Client: My target is an SF3 helicase domain-containing protein from Phytophthora.

Target sequence: MALDHNYIGFSNGVYDLSTAKFINATDVPKGIQVRKYINQRFEHTETPLFDKYFSFQFTEEEDREFIYFLIGRCLTVLDDKFDFMLMIHGQGGSGKSLLANLVKFAFGQDQIGLLSNSMQEKFGLSEFATKQIVCCDDMPHNIAKTLPRSDFLSMMTRGSISCPVKGKGSIEVLDWNIPTLINSNHMPNYKDEAGEIVRRLMIVEFGKQVPDDEVDVELEQKIKDQEFATFLHRCLVH

Starting minibinder: RRRLRRVIERLYREILRRFRPELRHLNRFIYRQYEILLRIAENFDDDDDDVEIFRDYFRNFIEVLERFVERRRR

Computed backbone of the complex, before any changes:
């Protein structure tokens, strides 16, 4: 049982997320299935567009290296019990959504489970069982009204973890092993369910606003078209 | 509220002492995490369960930092 969900296809071969190695098309083993095909060549390039974007928010190189490391752990499903949820937090106009969208670009649309404020209590965790990443694009202020507590807590933990109970019944622990990305203008609502999120959070804060006259509405697409392969590789080698 | 703030401050200082030789330029990121946690903690009760949530956070953050340090040595 190869980890086929850890392969991304390019026009000249296949990238193995688990080893951070590119396999030229002529060398791709029979039967490999990719989770997403990107109609570009995989090539190592300079990334001046992404570097300028990233260094605006994160001026220290070591901070940038650490954030690459955090992103790389969200890009693969690994059975190593290294469990955190990545939260990209900042106000509108900070550019945070560009980074979140680059991460999501590594997955096929049908592999992304969306958690939103509009979800009803009738949604079950089984809806996300076939996804490769769970994304929350706007942290609900009232998370307790959006998703049954037991389902939410199971999504927030990876592996076998007992959920603490503050005067309420125990929760069955599921072996949930799907990374979670939160992209939000808001910090978690601090009801009981939101409090449990804190255990696993890693927060990347976009604290600066991009001046209106420096906004490039095409920047995300330019980075996807020109620099994505190198961005992807950098996340997996740090 | 005062109990949580003391716990968070103590654990933050422990991270700084433990990782300063390897990660001295990461102090800004770690301080930002500390500030955010203090703000989050304002909405918690100061009971033992809430204190344990924040202790678990720092235990996990230490593991993340250890793996990052090990990765850079390669």
């Amino acid at each position: 049982m190869a980890l086929d969900h850890n392969y991304i296809g390019f026009s000249n071969g296949v990238y193995d997320l688990s080893t951070a190695k590119f396999i030229n098309a002529t060398d791709v083993p029979k039967g490999i299935q990719v989770r997403k095909y990107i109609n570009q060549r995989f090539e190592h390039t300079e990334t001046p567009l992404f570097d300028k974007y990233f260094s605006f928010q994160f001026t220290e190189e070591e901070d940038r290296e650490f954030i690459y490391f955090l992103i790389g752990r969200c890009l693969t499903v690994l059975d190593d019990k290294f469990d955190f949820m990545l939260m990209i937090h900042g106000q509108g106009g900070s550019g945070k959504s560009l980074l979140a969208n680059l991460v999501k670009f590594a997955f096929g649309q049908d592999q992304i489970g969306l958690l939103s404020n509009s979800m009803q209590e009738k949604f079950g965790l089984s809806e996300f069982a076939t996804k490769q990443i769970v994304c929350c694009d706007d942290m609900p202020h009232n998370i307790a009204k959006t998703l049954p507590r037991s389902d939410f807590l199971s999504m927030m933990t990876r592996g076998s973890i007992s959920c603490p109970v503050k005067g309420k019944g125990s929760i069955e622990v599921l072996d949930w092993n799907i990374p979670t990305l939160i992209n939000s203008n808001h910090m978690p609502n601090y009801k009981d369910e939101a409090g449990e999120i804190v255990r696993r959070l890693m927060i990347v804060e976009f604290g600066k606003q991009v001046p209106d006259d420096e906004v490039d509405v095409e920047l995300e697409q330019k980075i996807k078209d020109q620099e994505f392969a190198t961005f992807l590789h950098r996340c997996l080698v740090h | 509220r005062r109990r949580l703030r003391r716990v968070i401050e103590r654990l933050y200082r422990e991270i700084l002492r433990r990782f300063r030789p390897e990660l001295r330029h990461l102090n800004r990121f770690i301080y930002r995490q500390y500030e955010i946690l203090l703000r989050i903690a304002e909405n918690f009760d100061d009971d033992d369960d809430d204190v344990e949530i924040f202790r678990d956070y720092f235990r996990n953050f230490i593991e993340v930092l250890e793996r990052f340090v090990e990765r850079r040595r390669r």

Consultant: Every structure and outcome here is computed, with a model's score for the interface standing in for an experiment.

Client: What happens with L23Q and L37F, in the binder's first helix?

Consultant: L23 has no stable target contact, and L37 only grazes target V198. Predicted affinity falls sharply. Neither new residue holds a contact, and binder L26 leaves target F66. The mutations may disturb how the helix sits.

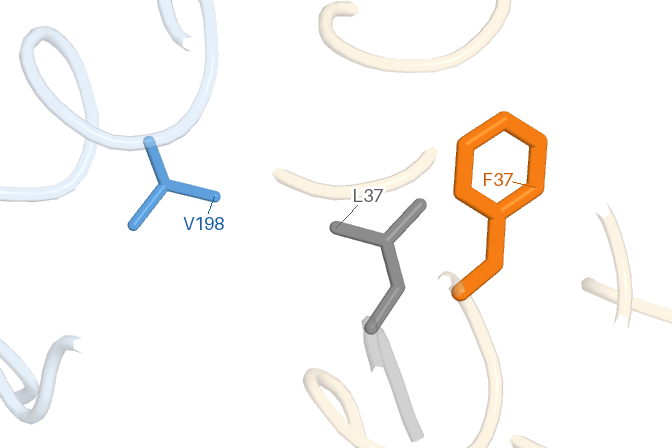
L37F near target V198, with the old side chain gray, the new one orange and target residues blue. Here and below, any dashes link polar atoms that lie close in one sampled model; the description keeps to bonds found in a majority of the models.

Client: And I53L with F68L, in the second helix?

Consultant: I53 rests on target V198 and R199, and F68 on target E65, F66 and F69. This mutant is far inferior by the score. It has no reliable pose, so I cannot describe new contacts or say which leucine is responsible.

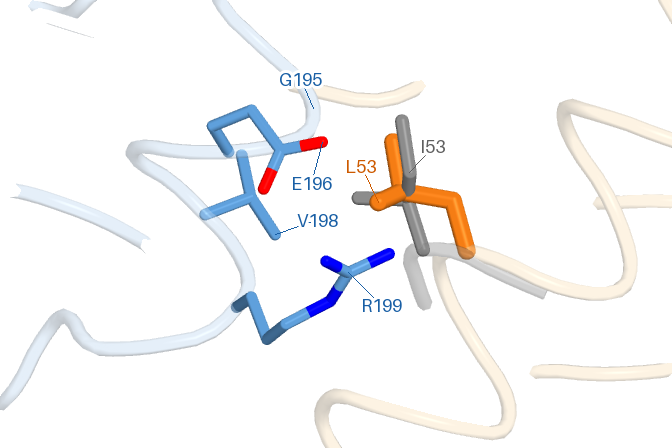
I53L with target G195, E196, V198 and R199.

Client: How about F61T, V64Y and R71Q?

Consultant: All sit in the second helix. F61 meets target M202, V64 nestles against target F66, F82, F84 and M202, and R71 hydrogen-bonds to the target backbone at L236 and H238. Predicted affinity drops steeply. Y64 keeps its neighbors and bonds to target D83's backbone, but T61 hardly reaches M202, and Q71 trades its bonds for contact with target F69. Those losses, or crowding by tyrosine, could explain it.

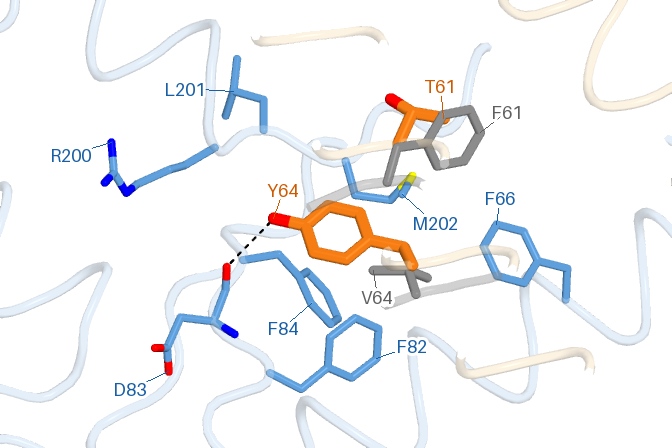
V64Y and F61T with target F66, F82, D83, F84 and M202.

Client: Suppose R71K comes with D56A, which changes a residue salt-bridged to target R199?

Consultant: The score is essentially level, so the starting design remains the baseline. A56 still touches R199, without the bridge. K71 preserves both backbone bonds and adds target F69 and V237. The bridge seems dispensable, unless lysine offsets its loss.

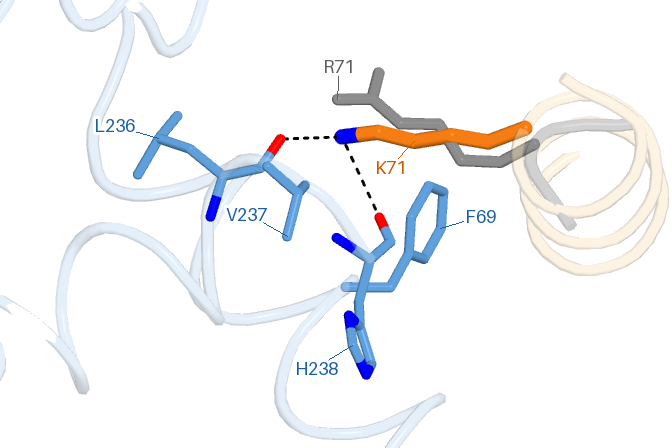
R71K with target F69, L236, V237 and H238.

Client: What about V64I and R71W, at the target's phenylalanine cluster and its L236 to H238 stretch?

Consultant: Predicted affinity rises, and this mutant becomes the baseline. I64 keeps valine's partners, while W71 lies against target F69, L236, V237 and H238 and retains the L236 backbone bond. An extra methyl group and a broad ring plausibly bury more nonpolar surface, though their shares cannot be separated.

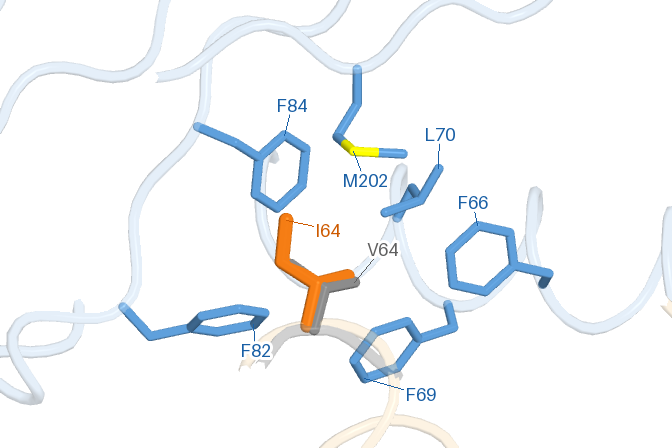
V64I with target F66, F69, F82, F84 and M202.

Client: From there, what do H25N, R32H and W71S do?

Consultant: In the first helix, H25 contacts target E62 and R32 leans on target E205, while W71 covers the patch just described. The mutant is inferior by the score. N25 keeps its contacts, H32 loses its partner, and S71 touches only F69. Serine is probably too small for that patch, although R32H may contribute.

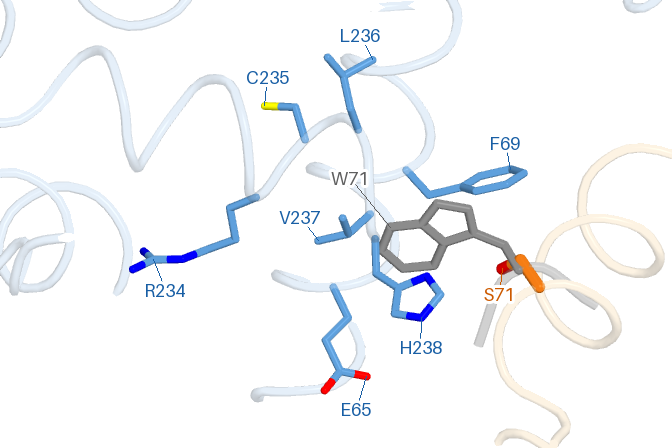
W71S with target F69, L236, V237 and H238.

Client: How do R24K, F44E and F54Y fare?

Consultant: R24 brushes target E62, F44 in the binder's loop lies on target K191 and G195, and F54 meets target V198. Predicted affinity falls. K24 makes a backbone bond to E62, and both E44 and Y54 turn to target R199, E44 through a salt bridge. Binder Q33 loses target I203. The new charge pair may not repay the lost packing.

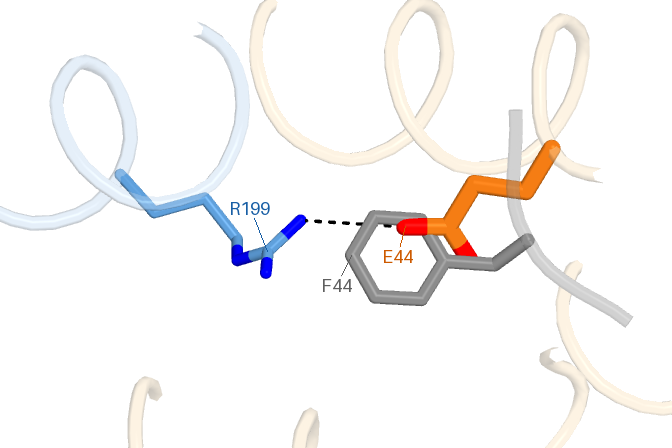
F44E near target R199, with the old binder overlaid on the new pose.

Client: And I53V with Y57F?

Consultant: Both second-helix residues touch target R199, and I53 also meets target G195 and V198. Predicted affinity holds steady, leaving the baseline unchanged. V53 keeps those partners, and F57 moves onto target V198 and M202. Apparently a smaller branched residue suffices at 53, and the hydroxyl at 57 is optional.

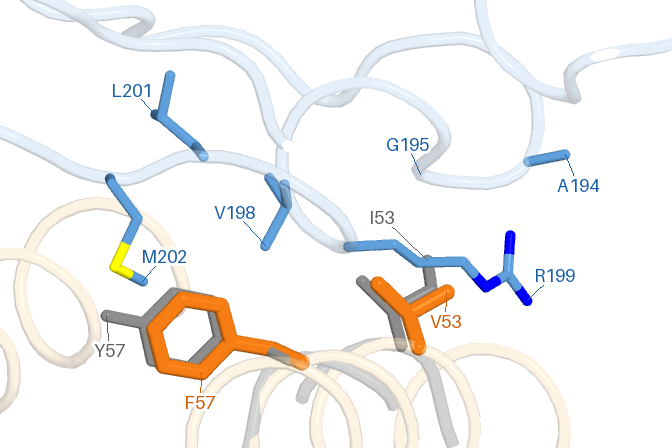
I53V and Y57F with target G195, V198, R199 and M202.

Client: What if I53Y, at that same site, comes with L23Y?

Consultant: L23 only skims target E62 in this baseline. By the score, the mutant is much inferior. Y53 keeps its partners and adds bonds to the target backbone at G195 and R199, but Y23 has no lasting contact, and binder H25 and L26 lose their backbone bonds to E62. Either bulky ring might shift the binder.

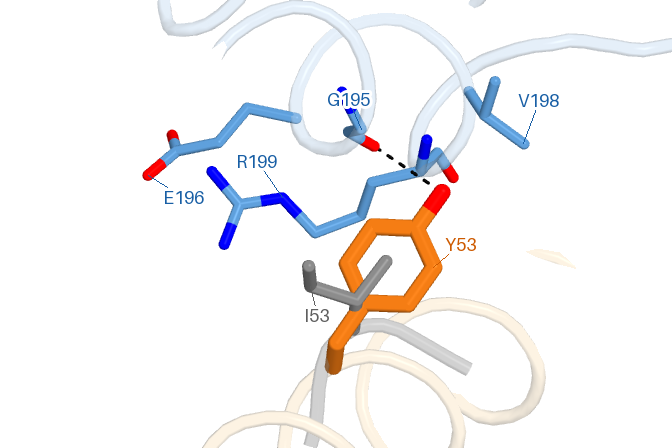
I53Y with target G195, E196, V198 and R199.

Client: What of D50T, F68N and R72K, along the second helix?

Consultant: D50 has no regular partner, F68 covers target E65, F66 and F69, and R72 bridges to target E62 and E65 while touching H238. There is a large fall in predicted affinity. T50 grazes target Y190, N68 still meets both phenylalanines, and K72 keeps only E65. A small amide probably suits aromatic neighbors poorly, and lysine offers fewer hydrogen bonds than arginine.

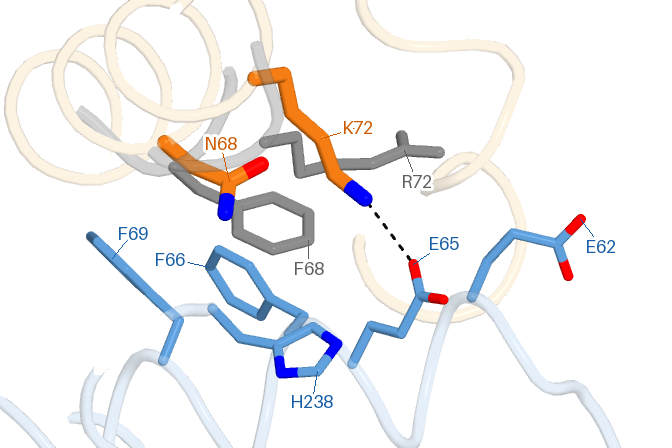
F68N and R72K with target E62, E65, F66, F69 and H238.

Client: How does N27Q with I36A and F61L compare?

Consultant: N27 makes no consistent contact, I36 in the first helix sits on target M187 and I203, and F61 touches target F66 and M202. The score barely moves, so the baseline stands. Q27 stays free, A36 scarcely reaches its partners, and L61 keeps M202. Bulk at 36 seems unnecessary, and nonpolar leucine appears adequate at 61.

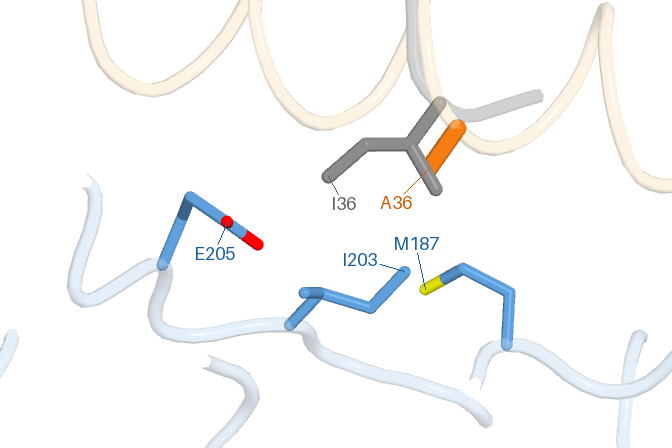
I36A with target M187, I203 and E205.

Client: And E22R, Q33E and F68W?

Consultant: E22 just brushes target E62, Q33 bonds to target I203's backbone, and F68 lies on target E65, F66 and F69. Predicted affinity is about unchanged, and so is the baseline. R22 holds no contact, while E33 and W68 keep their predecessors' partners. Position 68 evidently accommodates a larger aromatic ring.

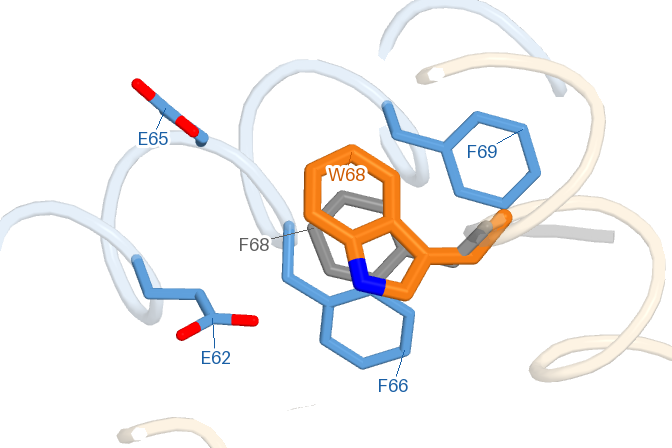
F68W with target E62, E65, F66 and F69.

Client: What happens with F44Q and N60D?

Consultant: F44 rests on target K191 and G195, and N60, in the second helix, bonds to target R199's backbone. This mutant is markedly inferior by the score. Q44 bonds to K191's backbone and D60 forms a salt bridge with R199, but binder I53 loses target V198 and R199. Again, polar contacts seem a poor exchange for packing here.

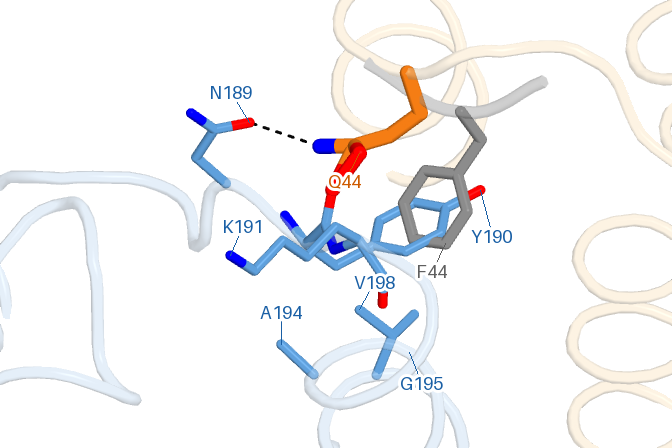
F44Q with target Y190, K191, G195 and V198.

Client: How about F29W, D45W and F54Y?

Consultant: F29, in the first helix, meets target F66, M202 and V204. Loop residue D45 pairs with target K191, and F54 touches target V198. Predicted affinity falls a long way. W29 keeps F66 but shifts to target D63 and I67, while W45 and Y54 have no stable partners. Losing nonpolar contact at M202, V204 and V198 may be the cost.

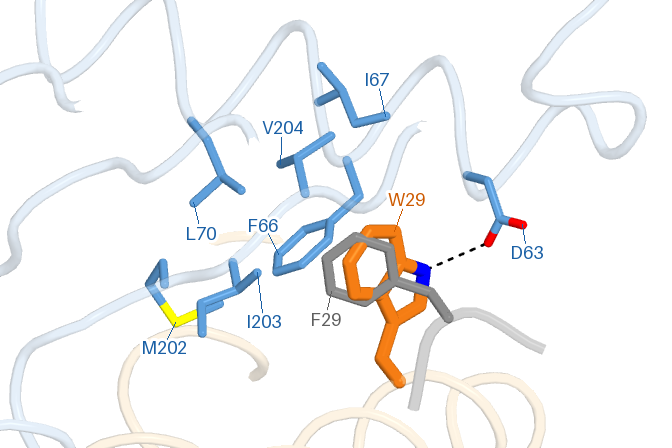
F29W with target D63, F66, I67, M202 and V204.

Client: And H25G, L37M and D45P?

Consultant: H25 touches target E62 and bonds to it through the backbone, L37 grazes target V198, and D45 bridges to target K191. The mutant is superior by the score and becomes the baseline. G25 keeps the backbone bond, M37 lightly touches target V198 and I203, and P45 settles on target Y190. Proline may steady the loop, but no mutation is tested alone.

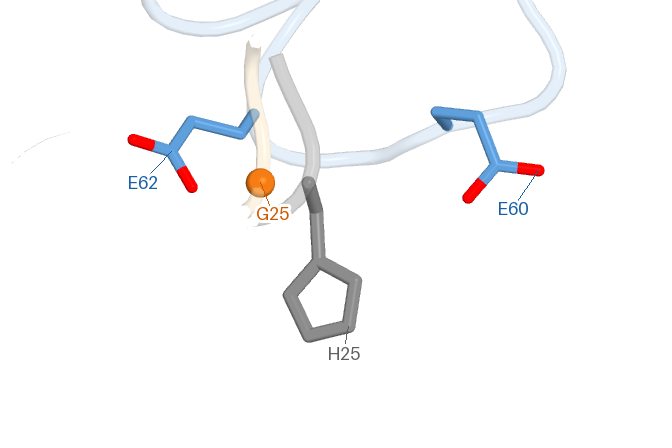
H25G with target E60 and E62.

Client: Which design is best overall?

Consultant: That one, carrying H25G, L37M, D45P, V64I and R71W. It is superior to the start by the score, with a confidently predicted interface.

Final sequence: RRRLRRVIERLYREILRRFRPELRGLNRFIYRQYEIMLRIAENFPDDDDDVEIFRDYFRNFIEILERFVEWRRR

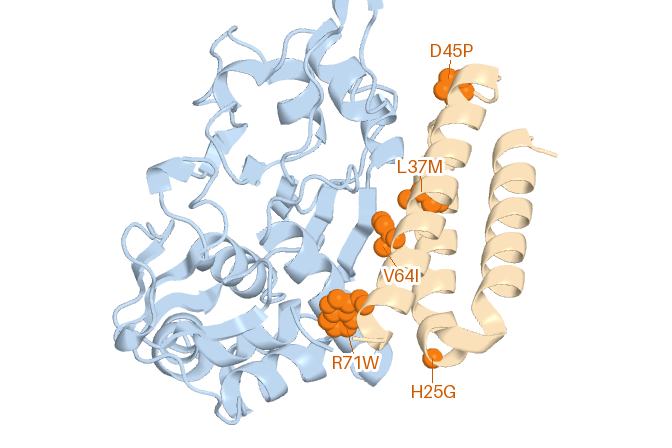
The final complex, with the target pale blue, the binder pale orange and side chains that differ from the start as orange spheres.

Client: So what does this target want from a binder?

Consultant: The predictions favor nonpolar coverage of target F66, F69, F82, F84 and M202. That means phenylalanine at binder position 29, phenylalanine or leucine at 61, isoleucine at 64 and an aromatic ring at 68. Position 71 needs reach toward target L236 to H238, which tryptophan supplies. Around target Y190 to R199, they favor phenylalanine at binder 44 and 54, proline at 45, and isoleucine or valine at 53. At the edges, the best design keeps binder R72 paired with target E62 and E65, and a hydrogen bond from binder 33 to target I203's backbone.

They disfavor polar replacements at binder 44, 61 and 68, short polar residues at 71, tyrosine at 53 or 54, and replacing L23. Since every mutant combines mutations, these preferences are inferences, but a new salt bridge or hydrogen bond repeatedly fails to rescue predicted affinity when packing is lost.